Scientist: The target is a PDZ and LIM domain protein 4-like sequence from Bombus, possibly a single domain: MDVDIKLSRSSNQAWGFRLSGGADFSFPMTVVRVSLGGLADQAGLKAGDIVTKVNGEAIQHLRHCEVRERLVNSGNEIMLSVVRNLKFKRAV

The starting binder is a nanobody: QVQLVESGGGLVQPRGSLRLSCAASGFPFSFFSMSWYRQAPGKEREMVSTIKAASGSTNYSDSVKGRFTISRDNAKNTVYLHMNSLKPEDTAVYYCNAIYIGGGPWGQGTQVTVSS

Predicted starting complex, target first:
Amino acid sequence: MDVDIKLSRSSNQAWGFRLSGGADFSFPMTVVRVSLGGLADQAGLKAGDIVTKVNGEAIQHLRHCEVRERLVNSGNEIMLSVVRNLKFKRAV
Amino acid sequence: QVQLVESGGGLVQPRGSLRLSCAASGFPFSFFSMSWYRQAPGKEREMVSTIKAASGSTNYSDSVKGRFTISRDNAKNTVYLHMNSLKPEDTAVYYCNAIYIGGGPWGQGTQVTVSS
Repeated sequence: MDVDIKLSRSSNQAWGFRLSGGADFSFPMTVVRVSLGGLADQAGLKAGDIVTKVNGEAIQHLRHCEVRERLVNSGNEIMLSVVRNLKFKRAV
Repeated sequence: QVQLVESGGGLVQPRGSLRLSCAASGFPFSFFSMSWYRQAPGKEREMVSTIKAASGSTNYSDSVKGRFTISRDNAKNTVYLHMNSLKPEDTAVYYCNAIYIGGGPWGQGTQVTVSS
């Protein structure tokens, strides 16, 4: 399921999520933690979300640090596109 | 609905060749590193080969280096394992896997049997 999550903040306020993964990892950019009651939580970001775009631009080839740079350079507004609810289905 | 379907297994003579395919659906395939594992009867599942999503760099277990080649086609959502110089010890069920934090999806496997 593809979901767009918009986050807005005041300066220096934490977004309230942690990422792991990226092109330099063996697994994709993934939300691994969302602080209860924080901005990301309030916006609907969930642990396990796979981030596919930042501000509409695909991140599949970006290393972890490059994704962080895009988030920092976006200032106080970001949009994350994520894929959620990965479920296995038995082979037919 | 995440699905991985392996195919291309079969019975093959020693020193023969075989190409396995793994068709993927239900997830952003191009973002995932993919791997092949195998499990022989009475043995634990072991890694055979991995191909990274972004760089395309590959790794192989020592037992298959120089004989097997992993590749992928992101346009077809498919990962391949080209197996050459097959030996009876390569006999196993081969599984593909999408590498994901906390454990990724697996296929049901395809049997490769190398005759003695």

Numbering each chain sequentially, where does the nanobody sit?

Colleague: Its CDR1 lies against target P28, I50, T52, Q60 and L86, and CDR2 reaches target A23. CDR3 meets target S26, F27, P28, T30, I50 and F88. All the structures and effects here come from a prediction model, so real binding may differ.

Scientist: What happens with S30T and I101S in the binder?

Colleague: Predicted affinity falls sharply. Binder S30 starts with a hydrogen bond to target Q60, and I101 rests against target F27 and T30. The variant has no reliable placement. Replacing isoleucine with a small polar residue plausibly costs hydrophobic contact, but the two substitutions can't be separated.

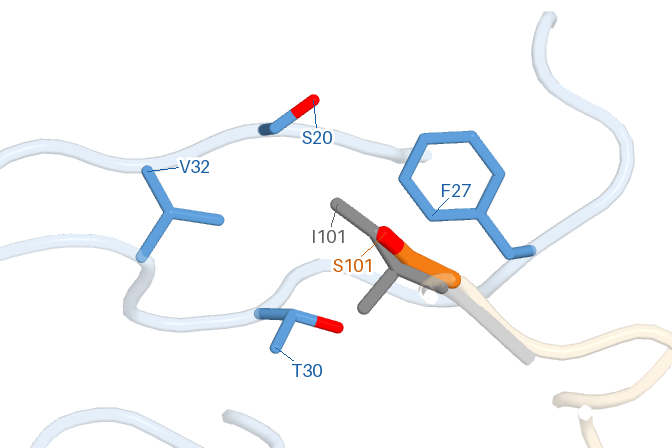
I101S near target S20, F27, T30 and V32, with the old side chain gray, the new one orange and target residues blue. These views use one predicted model apiece and draw its polar contacts as dashes; only those that persist from model to model count as bonds in the text.

Scientist: And G104L, in CDR3?

Colleague: It is predicted to be harmful. The glycine only grazes target F88, and with leucine the model cannot settle on a binding arrangement. A bulky side chain may not fit here.

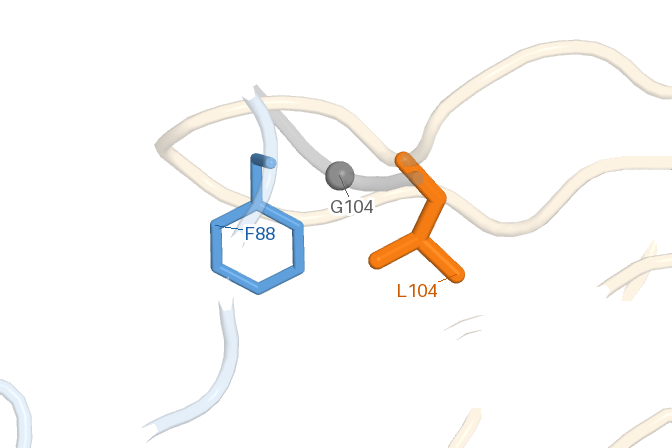
G104L beside target F88.

Scientist: What about Y100L with I101L?

Colleague: Predicted affinity falls. Binder Y100 touches target P28, T30 and I50 and hydrogen-bonds to the backbone of G48. Leucine cannot make that bond, and at 101 it changes the branching next to target F27. With the variant's placement uncertain, either could be responsible.

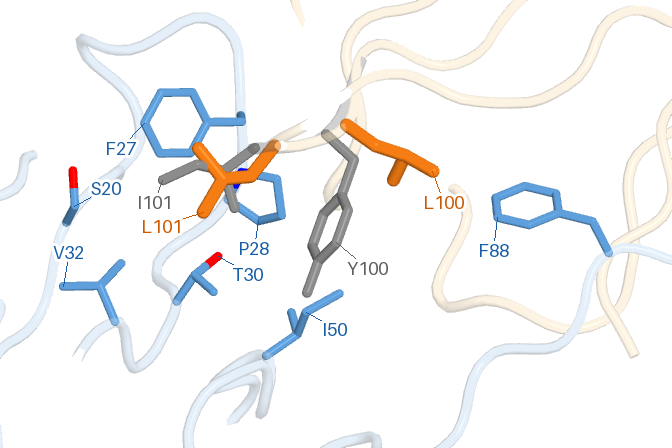
Y100L and I101L among target F27, P28, T30, I50 and F88.

Scientist: How does P105A fare?

Colleague: Predicted affinity rises, and this variant becomes the working design. Alanine keeps proline's contact with target F88. Binder W106 gains contact with target A91, while binder S33 loses its hydrogen bond to the target S26 backbone. Removing the rigid proline ring may let the end of CDR3 settle more comfortably.

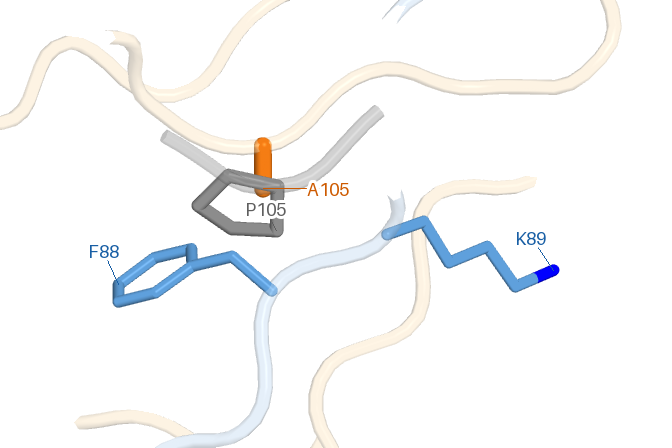
P105A near target F88 and K89.

Scientist: Suppose we add I99H and A105K.

Colleague: The pair is predicted to be harmless but no improvement, so it isn't kept. Histidine still touches target S26, and lysine still meets F88, perhaps through its hydrocarbon stem. Binder A54 gains a backbone hydrogen bond to target H61, while the W106 contact with target A91 goes. These changes may offset each other.

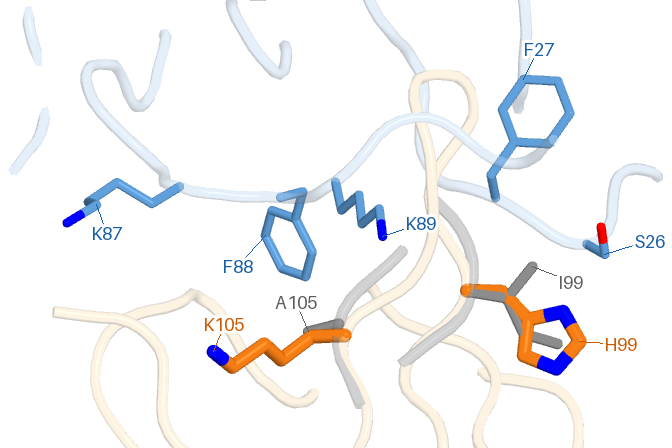
I99H and A105K with target S26, F27, K87, F88 and K89.

Scientist: What do F27V and F31I do in the binder's CDR1?

Colleague: Together they lower predicted affinity. Binder F27 lies against target L86, which valine hardly reaches. Binder F31 covers target T52, I59 and Q60, whereas isoleucine meets P28 and Q60. Binder Q1 picks up target K87, but that apparently doesn't make up for the smaller side chains.

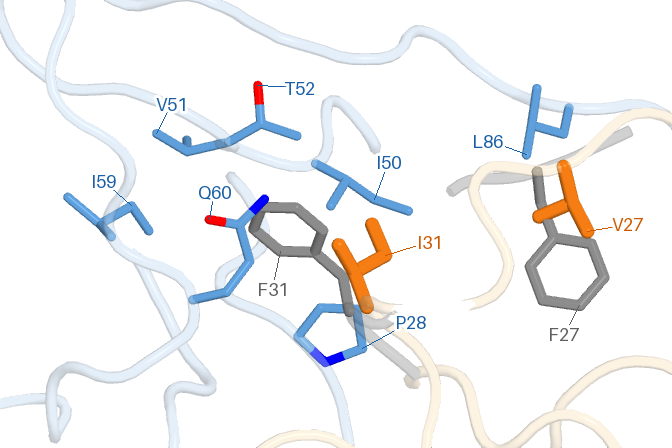
F27V and F31I near target P28, T52, I59, Q60 and L86.

Scientist: And I99F with G104W?

Colleague: This variant is predicted to be harmful. Binder position 99 trades target S26 for target F27. Tryptophan at 104 only skims target F88 and K89, just as glycine does, so its bulk seems to bring little. The contacts don't clearly explain the decline.

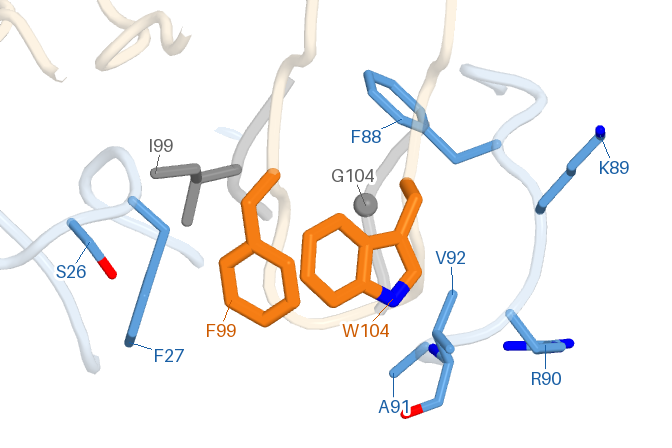
I99F and G104W with target S26, F27, F88 and K89.

Scientist: How about binder F27T with I101V?

Colleague: Predicted affinity drops. Valine keeps target F27 and T30 and adds V32, and binder S33 regains its bond to the target S26 backbone. Threonine, however, leaves target L86 almost untouched. That echoes F27V and suggests the ring matters, though neither substitution appears alone.

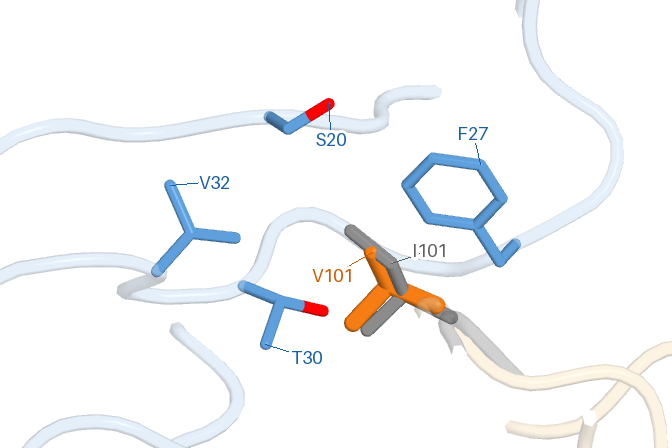
I101V near target S20, F27, T30 and V32.

Scientist: What does binder F32V do by itself?

Colleague: It is predicted to be very harmful. The phenylalanine sits among target P28, I50 and F88, and with valine no dependable complex emerges. I infer that the ring fills a hydrophobic patch that valine is too short to span.

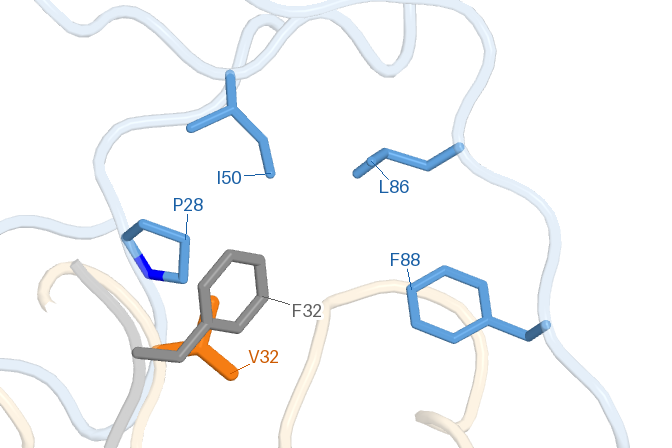
F32V among target P28, I50, L86 and F88.

Scientist: What comes of Y100S with G104S?

Colleague: The pair is predicted to be helpful and joins P105A in the working design. Serine at 100 keeps target F88 but gives up P28, T30, I50 and the G48 hydrogen bond. S104 forms a backbone-to-backbone hydrogen bond with target K89. Binder F27 gains target F88, and binder S33 bonds to the target F25 backbone, while binder V2 loses target L86 and W106 loses A91. Removing the tyrosine may let the loops reseat, though the credit belongs to the pair.

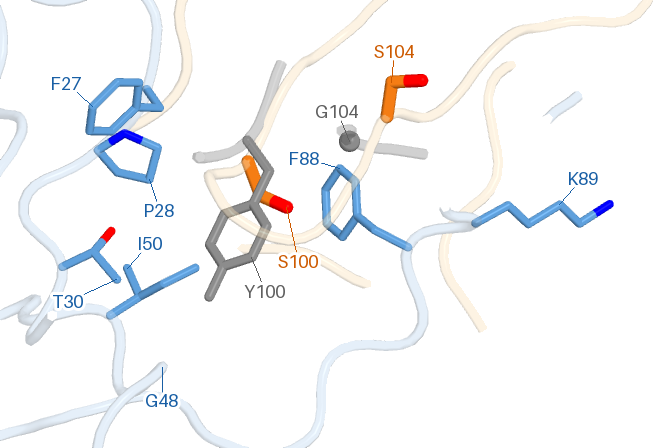
Y100S and G104S with target P28, T30, G48, I50, F88 and K89.

Scientist: And A105S?

Colleague: Predicted affinity falls steeply. Serine still touches target F88, but binder F27 loses that residue, and binder S33 loses its bond to target F25. A hydroxyl may sit poorly against the aromatic ring, although the contacts only partly explain so large an effect.

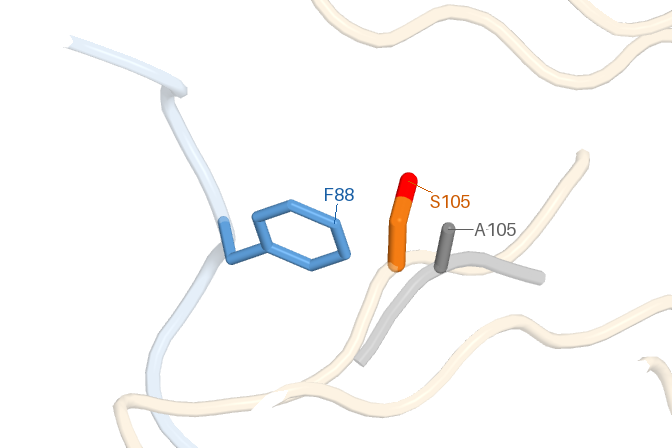
A105S beside target F88.

Scientist: What is the effect of binder F31L?

Colleague: It lowers predicted affinity. Leucine reaches the same target residues, T52, I59 and Q60, while binder P28 loses target V83. A flat ring may cover this surface better and help position the rest of CDR1.

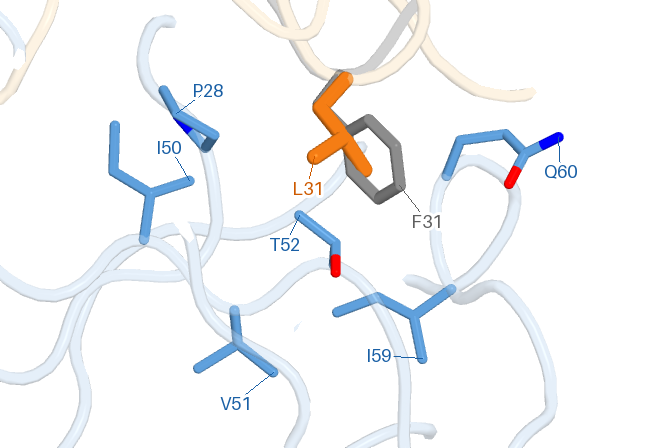
F31L near target T52, I59 and Q60.

Scientist: How do F32M and A105K fare together?

Colleague: They are predicted to be strongly harmful. Binder F32 normally meets target P28, I50 and F88, and A105 meets F88, but this variant can't be placed with any certainty. Lysine is tolerated alongside I99H in an earlier design, so I suspect the flexible methionine is a poor stand-in for the ring.

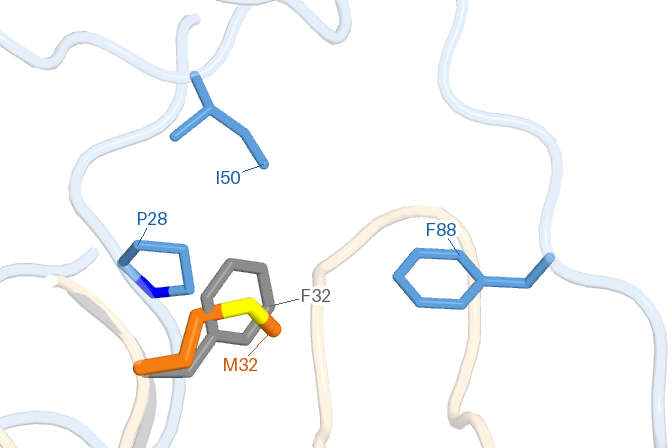
F32M among target P28, I50 and F88.

Scientist: What about binder P28E and S30D?

Colleague: There is a large fall in predicted affinity. Glutamate keeps the contact with target V83 but brings a negative charge close to target D2. Aspartate loses serine's light touch on target Q60 and finds no stable partner. Charge repulsion is a likely contributor, and losing proline may also loosen the loop.

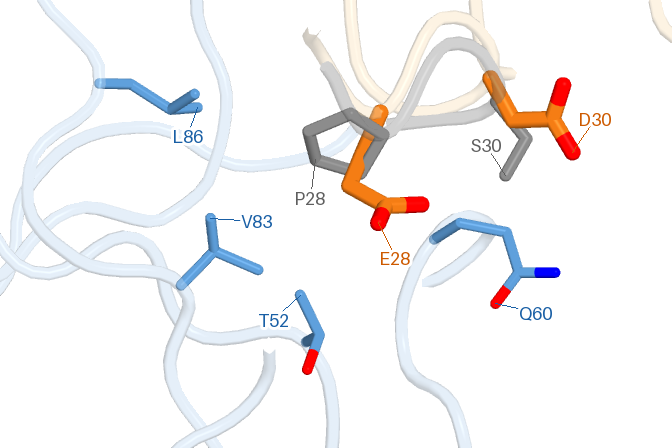
P28E and S30D near target T52, Q60, V83 and L86.

Scientist: And S33A with S104A in the binder?

Colleague: Predicted affinity rises, and both enter the working design. A33 stays against target S26 but loses the hydrogen bond to F25. A104 loses the backbone bond with target K89 and only brushes F88 and K89. The contacts don't explain the gain. One possibility is that those bonds barely repay the cost of taking polar groups out of water.

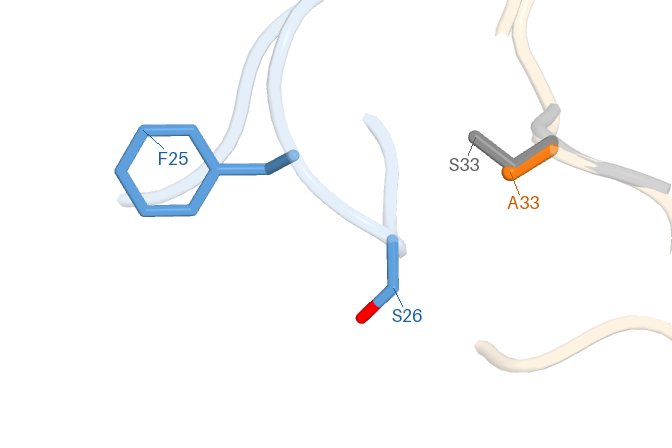
S33A beside target F25 and S26.

Scientist: What does S100Y do in this setting?

Colleague: It is predicted to be harmful. Tyrosine touches target F88 as serine does, without recovering its earlier contacts. Binder V2 gains a backbone bond with target K87, and binder P28 meets target T52, so no lost contact accounts for the result. Still, this single substitution shows that serine is favored over tyrosine here.

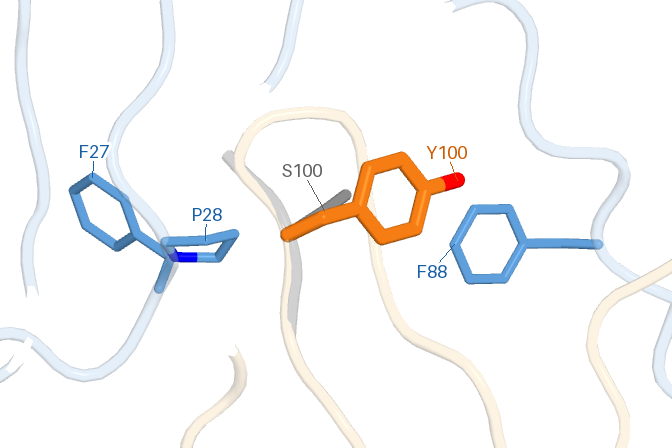
S100Y near target F27, P28 and F88.

Scientist: How about A98I with S100W?

Colleague: Predicted affinity plunges. Binder A98 lies at the edge of target F88 and S100 lies against it, and with both enlarged the model finds no convincing arrangement. Crowding would fit the tyrosine result, but either substitution could be the cause.

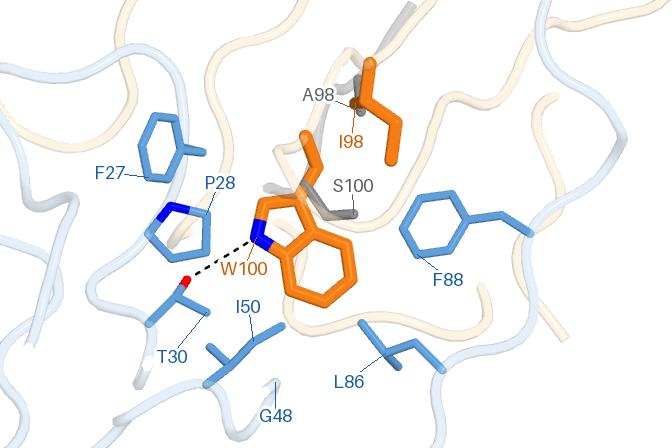
A98I and S100W with target F27, P28, I50, L86 and F88.

Scientist: And F31L combined with A105P?

Colleague: The combination is predicted to be very harmful. Binder F31 covers target T52, I59 and Q60, and A105 meets F88, but the variant's position is unresolved. Each substitution is the less favored option in an earlier comparison, so their costs may add up.

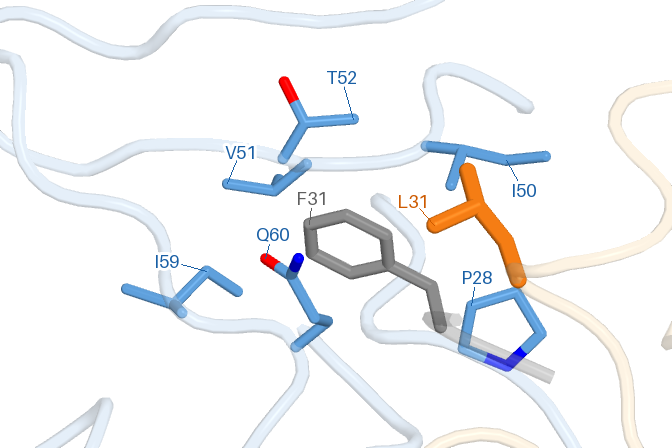
F31L near target P28, T52, I59 and Q60.

Scientist: Which design comes out best overall?

Colleague: The one carrying S33A, Y100S, G104A and P105A. Its predicted affinity is far above that of the starting design, and its interface is modelled with confidence. Its sequence is: QVQLVESGGGLVQPRGSLRLSCAASGFPFSFFAMSWYRQAPGKEREMVSTIKAASGSTNYSDSVKGRFTISRDNAKNTVYLHMNSLKPEDTAVYYCNAISIGGAAWGQGTQVTVSS

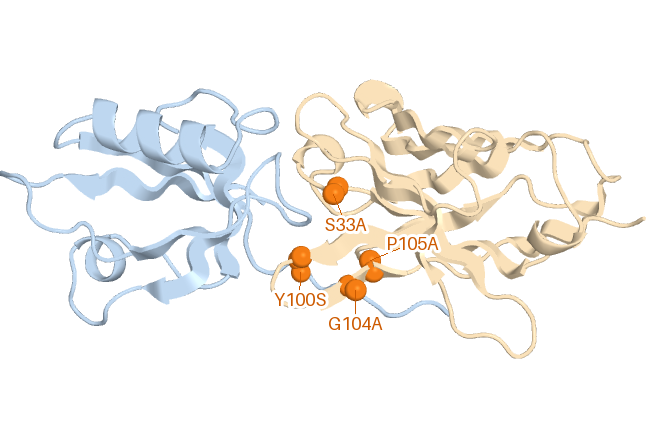
The final complex, with the target pale blue, the binder pale orange and side chains that differ from the start as orange spheres.

Scientist: So what does this target want from a binder?

Colleague: The predictions favor aromatic rings in CDR1. The clearest cases are binder F32, against target P28, I50 and F88, and binder F31, across target T52, I59 and Q60. Binder F27 on target L86 and a hydrophobic I101 on target F27 and T30 also look worth keeping, though that evidence comes from paired substitutions.

Around target F88, they favor small CDR3 side chains: serine at 100 and alanine at 98, 104 and 105. Alanine also suits binder position 33, beside target S26. In the best design, binder K52 and A54 hydrogen-bond to the backbone of target D24 and A23, while framework V2 meets target K87 and F88, and W106 meets A91. Those supporting positions are not varied here.

The predictions argue against shrinking the CDR1 rings, adding bulk at 100 or 104, placing serine or proline at 105, and introducing acidic residues at binder positions 28 and 30 together. Extra hydrogen bonds alone do not reliably raise predicted affinity at this site.